Target, an aldehyde-activating protein from an unclassified Rhizobacter (possibly a single domain of it): MHQGSCHCGAVRLTLPSTPEVATDCNCSLCRRIGGPWVYFEFGTVTIEGHPGSTEAYVQGDKTLRTIRCRHCGCVTHWEPIDVKAGARHGVHLGNFDPRLIASVRVRKFDGADTWKFLDE

Starting binder, a nanobody of 115 residues: QVQLQESGGGLVQPGGSLRLSCAASGSISSMLYVGWYRQPPGKQREWVATILRDGSTNYADSVKGRFAISRDNAKNTVYLQMNDLKPEDTAVYYCNAYSTDDNSWGQGTQVTVSS

Predicted starting complex, target first:
Amino acid sequence: MHQGSCHCGAVRLTLPSTPEVATDCNCSLCRRIGGPWVYFEFGTVTIEGHPGSTEAYVQGDKTLRTIRCRHCGCVTHWEPIDVKAGARHGVHLGNFDPRLIASVRVRKFDGADTWKFLDE
Amino acid sequence: QVQLQESGGGLVQPGGSLRLSCAASGSISSMLYVGWYRQPPGKQREWVATILRDGSTNYADSVKGRFAISRDNAKNTVYLQMNDLKPEDTAVYYCNAYSTDDNSWGQGTQVTVSS
């Protein structure tokens, strides 16, 4: 089980399994907040401190809420606005032990222009 | 804020079955998801099963085929049917209900699988 948190500890996340692949997106928002991201089926990540200690940011096509700790500012996760079968939950791996980040395969994603993975 | 209360836990022999209930103080039909989590002795809380607002379900690999999550929106209750129980299923089981304004947890119900 992998646990992570924002820097101040108010928002805590537990992954349901070990991620094998993460996404490094270059879109305007992700360039500023970093990553990489891992994705799980919505409702499978344990989250504590949200919504009580968090704020949300919605932009672009308004399909996602990006969630950050209101105290220390760390982005912890994003969640879908429209929840249906196959909905995903995005978790910011910067909130986890660097050894986890080092152990996953990171794929570069061109969210800024082509909406395609840049590897291969 | 929705209040959640789990029930139905107990002592059962390996191969046995239990049905857990999670009673909510308010509407669960408006929740984005309701899920079951468990905390084995000395371990971190782990995800077990989720039912989304549209009724679709997901299960942890360790319980697939043995556990079934369901809900009754009229009773504001979510269930976890646990079949073919194994000693490694021993844990405190927690219900969680999640929405944009609410992330509520129950107090938990103990399940013990022991011969």

The site on the target combines strand residues, including Glu41, Thr46, Ile47, Arg65 and Glu79, with loops that carry Phe42, Gly43, His50, Pro51 and the stretch from Ile81 to Ala87. Numbering runs sequentially along each chain and follows no antibody scheme. All structures and outcomes here are computed, not measured, and real binding may differ.

In the starting model, the binder's Leu32 and Tyr33 (CDR1), Leu52 (CDR2) and Tyr98 (CDR3) gather around the target's Phe42. The binder's Tyr37, Trp47 and Thr50 hydrogen-bond to the backbone of the target's Gly43. Each design is built on the best one so far, called the reference, which at first is the starting binder.

## Design 1: Leu52→Gly and Tyr98→Gln

After Leu52→Gly and Tyr98→Gln, the binder is predicted to show a large loss in affinity relative to the reference. In the reference, Leu52 rests against the target's Phe42 and Val83, while Tyr98 lies against Phe42 and hydrogen-bonds to His50 and Glu79. The variant cannot be placed reliably on the target, so its contacts are unknown. Glycine has no side chain and glutamine no ring, which suggests lost hydrophobic cover around Phe42, though the pair does not reveal which substitution matters more.

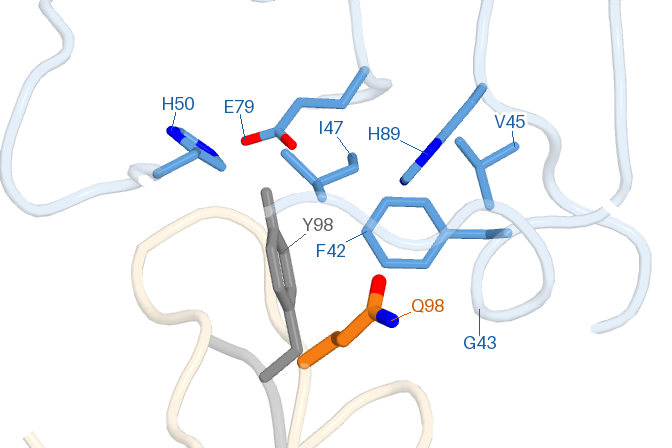
Tyr98→Gln among the target's Phe42, Ile47, His50 and Glu79, with the old side chain in gray, the new one in orange and target residues in blue. Each close-up shows one of several predicted models, with close polar atoms joined by dashes; a bond that most other predictions lack is treated as absent in the text.

## Design 2: Asn58→Arg

Against the target, the Asn58→Arg variant is predicted to perform on par with the reference. Asn58, in CDR2, touches the target's Glu41. Arginine keeps that contact and adds a salt bridge, and the binder's Tyr98 picks up a contact with the target's Ile47. Pairing opposite charges looks attractive, but the cost of shedding water and fixing a flexible side chain may cancel the benefit. The reference stays as it is.

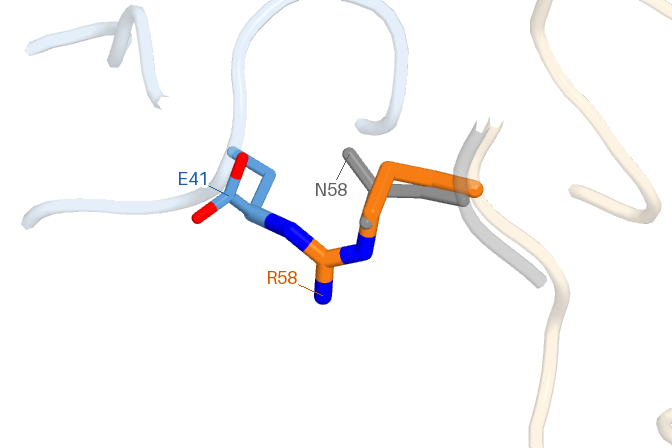
Asn58→Arg beside the target's Glu41.

## Design 3: Leu32→Thr and Ser56→Thr

In the variant with Leu32→Thr and Ser56→Thr, predicted recognition of the target is intact. Thr32 still meets the target's Phe42 and Val83, as leucine does, whereas Thr56 in CDR2 only grazes the Ala85 that serine lies against. The binder's Leu52 also loses the target's Phe42, and its Asp54 no longer leans on Lys84. These contacts appear to have some slack, but neither substitution is kept.

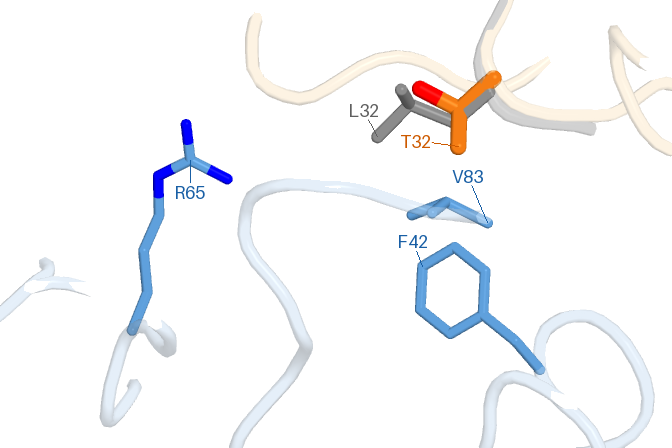
Leu32→Thr with the target's Phe42, Arg65 and Val83.

## Design 4: Tyr98→Asn

After Tyr98→Asn, the binder is expected to show a large drop in affinity, and the model finds no dependable arrangement of the complex. This time the tyrosine is changed alone. Its ring offers a broad surface to the target's Phe42 and His50, and the residue also hydrogen-bonds to His50 and Glu79. Asparagine is polar too, but is probably too short and too small to do both jobs. Losing this ring could also be enough to explain design 1.

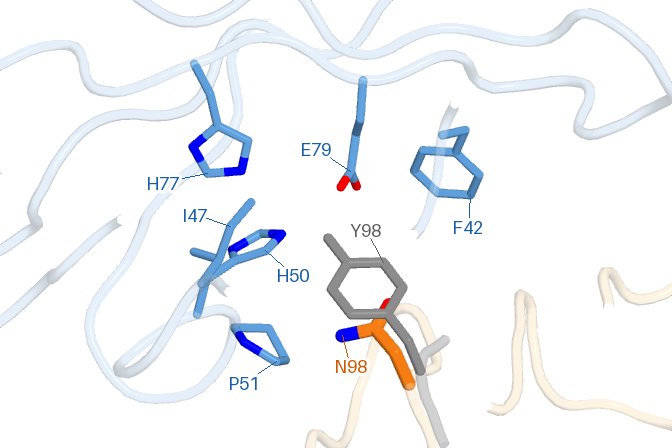
Tyr98→Asn surrounded by the target's Phe42, Ile47, His50 and Glu79.

## Design 5: Leu52→Val

The Leu52→Val variant performs about as well as the reference in the prediction. The shorter valine only brushes the target's Phe42 and Val83. The binder's Trp47 also loses its hydrogen bond to Gly43, while its Asp54 and Ser56 lose their close fit with the target's Lys84 and Ala85. Position 52 thus seems to tolerate a smaller hydrophobic residue, although the contacts do not explain why the thinner interface costs so little. Leucine stays.

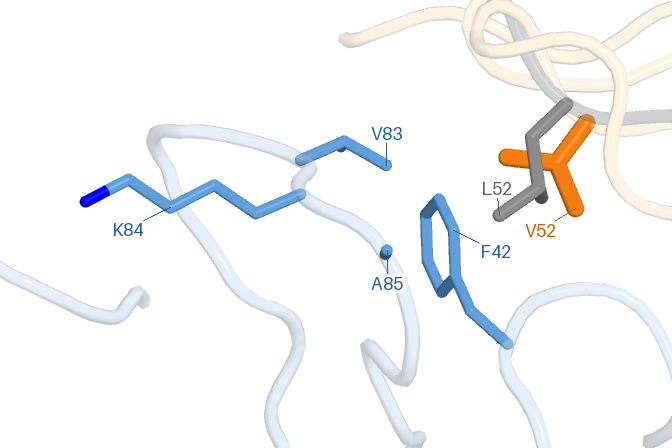
Leu52→Val near the target's Phe42, Val83, Lys84 and Ala85.

## Design 6: Asp54→Tyr and Asn103→Val

With Asp54→Tyr and Asn103→Val, predicted recognition of the target is poorer. Asp54, in CDR2, touches the target's Lys84 and hydrogen-bonds to the backbone of Ala85; tyrosine lies along Val83 and Lys84 without that bond. Asn103, in CDR3, bonds to the backbone of the target's Ile47 and His50; valine instead rests on Pro51. The binder's Trp47 loses its bond to Gly43, and its Leu52 and Ser56 slip from Val83 and Ala85. Trading backbone hydrogen bonds for nonpolar contact plausibly causes the loss, but neither substitution can be singled out.

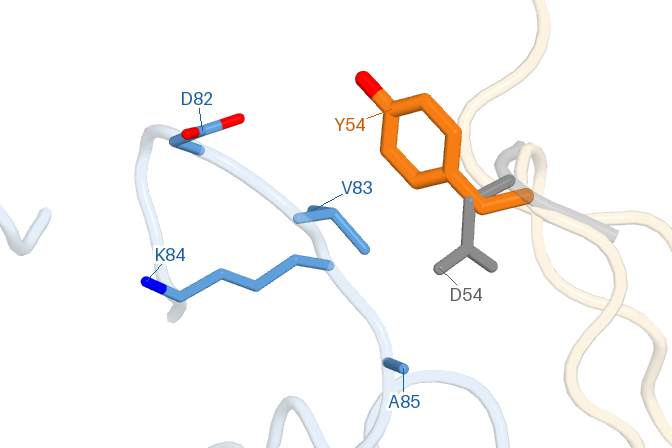
Asp54→Tyr alongside the target's Asp82, Val83, Lys84 and Ala85.

## Design 7: Asn58→Arg and Asp101→Glu

After Asn58→Arg and Asp101→Glu, the binder is predicted to match the reference in affinity. Arg58 again forms a salt bridge with the target's Glu41 and now reaches Thr44 too, while the binder's Ser56 loses Ala85. In CDR3, Glu101 skims the target's Pro51 just as aspartate does. As in design 2, the charge pair brings no evident advantage, and the reference is unchanged.

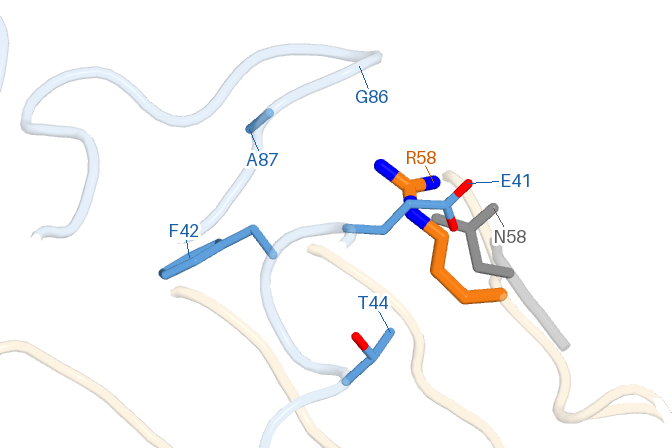
Asn58→Arg with the target's Glu41, Phe42 and Thr44.

## Design 8: Arg53→Lys

Against the target, the Arg53→Lys variant is expected to perform on par with the reference. Arg53 sits in CDR2 at the rim of the interface, in faint contact with the target's Val83, and lysine makes no lasting contact at all. A positive charge has little to offer a valine, so exchanging one for another probably changes little. Lysine is not adopted.

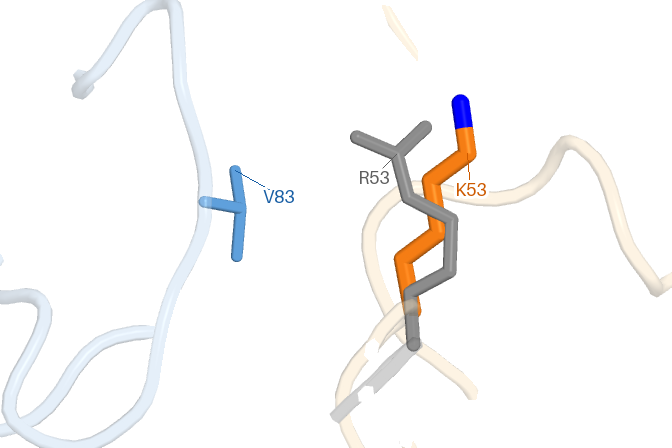
Arg53→Lys near the target's Val83.

## Design 9: Ser56→Tyr and Asn58→Tyr

In the variant with Ser56→Tyr and Asn58→Tyr, modelled recognition of the target is poorer. Tyr56 keeps serine's contact with the target's Ala85. Tyr58 keeps asparagine's contact with Glu41 and adds a hydrogen bond to the backbone of Gly86. The contacts therefore do not account for the decline. Neighbouring rings may be awkward to fit beside this loop, but that is conjecture, and both are dropped.

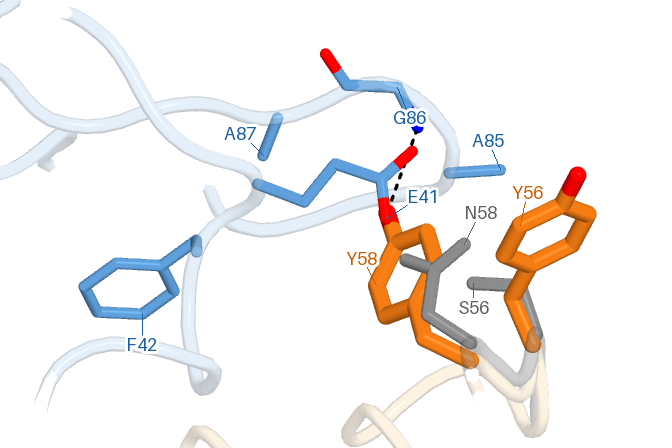
Asn58→Tyr and Ser56→Tyr with the target's Glu41, Ala85, Gly86 and Ala87.

## Design 10: Arg53→Ser

After Arg53→Ser, predicted affinity stays level with the reference. Serine, like arginine, has only a glancing contact with the target's Val83. Since both the length and the charge can go without apparent cost, arginine seems to contribute little here. Serine adds nothing either and is not carried forward.

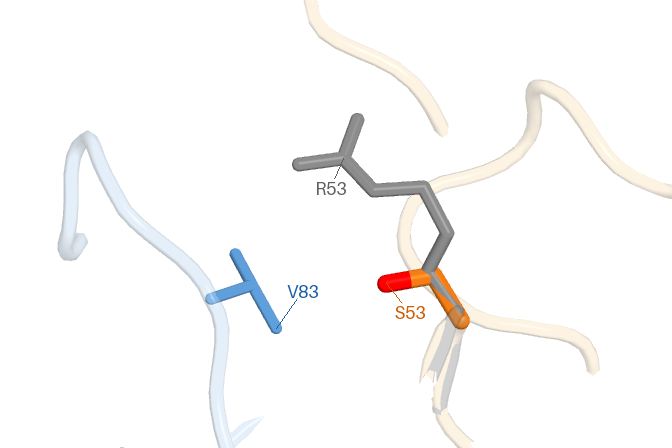
Arg53→Ser near the target's Val83.

## Design 11: Thr100→Ser

The Thr100→Ser variant is predicted to perform much like the reference. Thr100, in CDR3, lies against the target's Arg65. Serine, a methyl group smaller, makes only light contact with Pro51, Arg65 and Glu79, while the binder's Tyr98 gains a contact with the target's Ile47. Threonine's contribution is probably modest, and it remains in the reference.

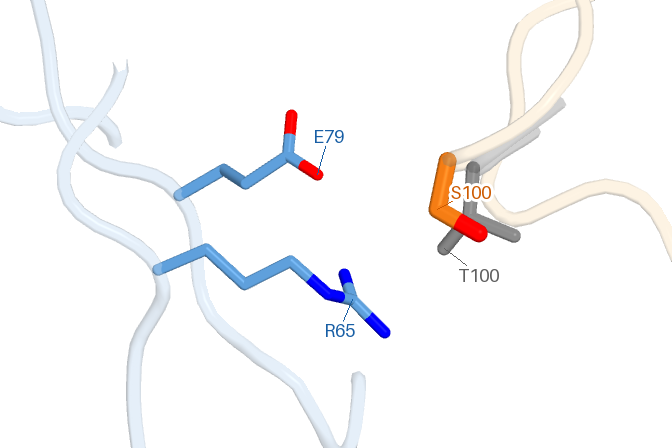
Thr100→Ser beside the target's Arg65 and Glu79.

## Design 12: Thr100→Tyr

In the Thr100→Tyr variant, predicted recognition of the target is better. Where threonine meets only the target's Arg65, tyrosine lies against Arg65 and Glu79 and hydrogen-bonds to the backbone of Pro80 and Ile81. The binder's Trp47 loses its bond to Gly43, evidently an affordable price. Threonine and serine also carry a hydroxyl, so the likely advantage is reach: the ring covers more surface and delivers its hydroxyl to backbone that the short residues miss. This design becomes the reference.

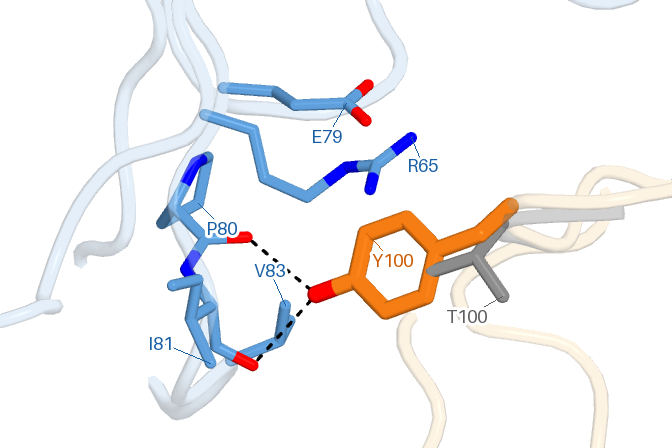
Thr100→Tyr with the target's Arg65, Glu79, Pro80 and Ile81.

## Design 13: Thr50→Asn and Asp54→Phe

After Thr50→Asn and Asp54→Phe, the binder is predicted to lose much of its affinity relative to the new reference, and no trustworthy complex emerges. Thr50, in CDR2, fits against the target's Gly43 and hydrogen-bonds to its backbone, a close approach that asparagine's different shape may not allow. Phenylalanine's side chain cannot reproduce the bond from Asp54 to the target's Ala85. Either substitution, or both, could be responsible, and neither is kept.

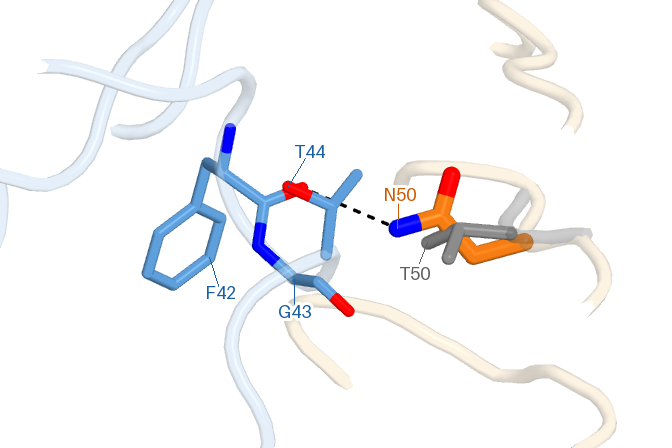
Thr50→Asn next to the target's Phe42, Gly43 and Thr44.

## Design 14: Arg53→Ile and Asp102→Phe

Against the target, the variant with Arg53→Ile and Asp102→Phe is predicted to outperform the reference. Arg53 has no persistent contact in the current reference, but isoleucine settles against the target's Val83. A hydrophobic partner suits valine, which would explain why lysine and serine bring nothing here. In CDR3, Phe102 only skims the target's Pro51, as aspartate does. The new contact is at position 53, yet removing the charge at 102 may also matter, so the credit belongs to the pair. Both enter the reference.

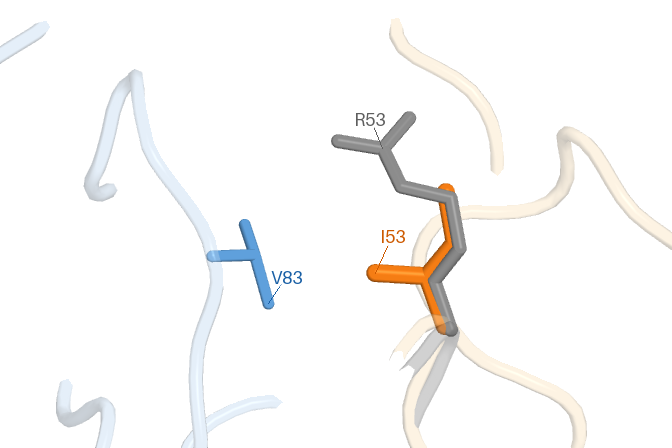
Arg53→Ile beside the target's Val83.

## Design 15: Ser56→Gln and Phe102→Tyr

With Ser56→Gln and Phe102→Tyr, predicted recognition of the target improves on the reference. Gln56 keeps serine's contact with the target's Ala85 and adds hydrogen bonds to the backbone of Lys84 and Gly86, while the binder's Asp54 gives up its hold on Lys84 and Ala85. Glutamine's flexible arm and amide tip seem to suit this loop, forming bonds that threonine and tyrosine at 56 do not. Tyr102 remains marginal to the target's Pro51, though a contribution from it cannot be excluded. Both substitutions are carried forward.

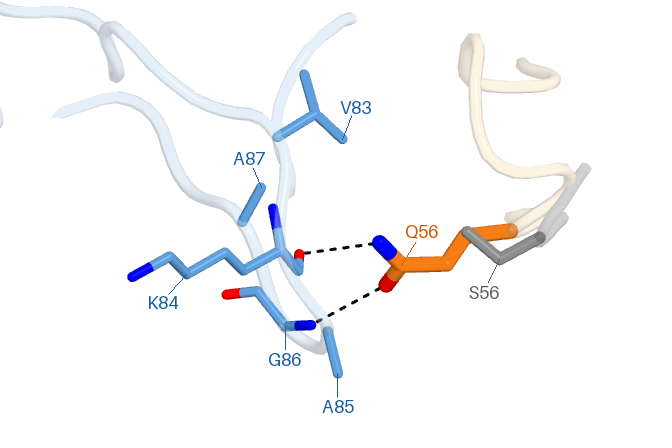
Ser56→Gln along the target's Lys84, Ala85 and Gly86.

## Design 16: Leu32→Tyr and Asn58→Gly

After Leu32→Tyr and Asn58→Gly, the binder is expected to show a large loss in affinity, and the model cannot settle on a binding position. In the reference, Leu32 touches the target's Phe42 and Asn58 touches Glu41. Tyrosine may crowd a space that accepts leucine or threonine, while glycine removes the side chain facing Glu41 and may loosen CDR2. The two effects cannot be separated, and the reference stands.

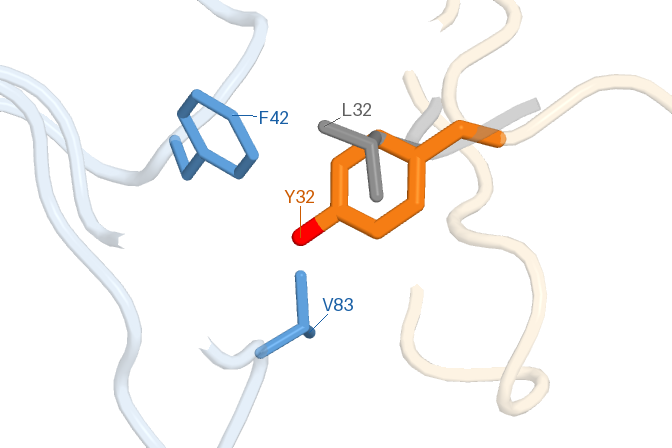
Leu32→Tyr near the target's Phe42 and Val83, with the variant laid onto the earlier design's pose.

Design 15 is the best overall, with a confidently modelled interface and a large predicted gain over the start. It carries Arg53→Ile, Ser56→Gln, Thr100→Tyr and Asp102→Tyr, the last by way of phenylalanine.

Final binder: QVQLQESGGGLVQPGGSLRLSCAASGSISSMLYVGWYRQPPGKQREWVATILIDGQTNYADSVKGRFAISRDNAKNTVYLQMNDLKPEDTAVYYCNAYSYDYNSWGQGTQVTVSS

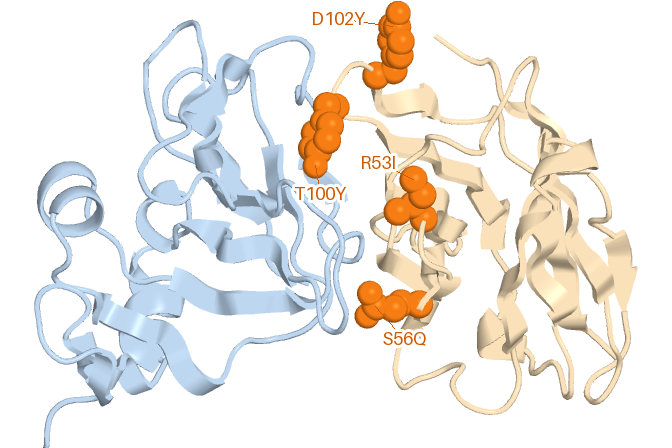
The final complex, with the target in pale blue, the binder in pale orange and the side chains that differ from the start as orange spheres.

For this target, the predictions favor a hydrophobic and aromatic cluster around Phe42, supplied by the binder's Leu32, Tyr33, Leu52 and Tyr98. Tyr98, which also bonds to the target's His50 and Glu79, has the clearest evidence of being essential, while positions 32 and 52 accept threonine and valine. Backbone hydrogen bonds surround this cluster, from the binder's Tyr37 and Thr50 to the target's Gly43, and from its Asn103 to Ile47 and His50.

At the edges, the predictions favor tyrosine at binder position 100, long enough to reach the backbone of the target's Pro80 and Ile81. With less certainty, because they arrive in pairs, they also favor a hydrophobic residue at 53 facing Val83, glutamine at 56 for the Lys84 to Gly86 backbone, and an uncharged aromatic at 102. A salt bridge to the target's Glu41 brings no predicted gain. The clearest thing to avoid is a smaller polar residue at 98. Rings at 32 or 54, tyrosines at both 56 and 58, glycine at 52 or 58, and replacement of Thr50 or Asn103 also call for caution, although each appears only in a combination that the predictions disfavor.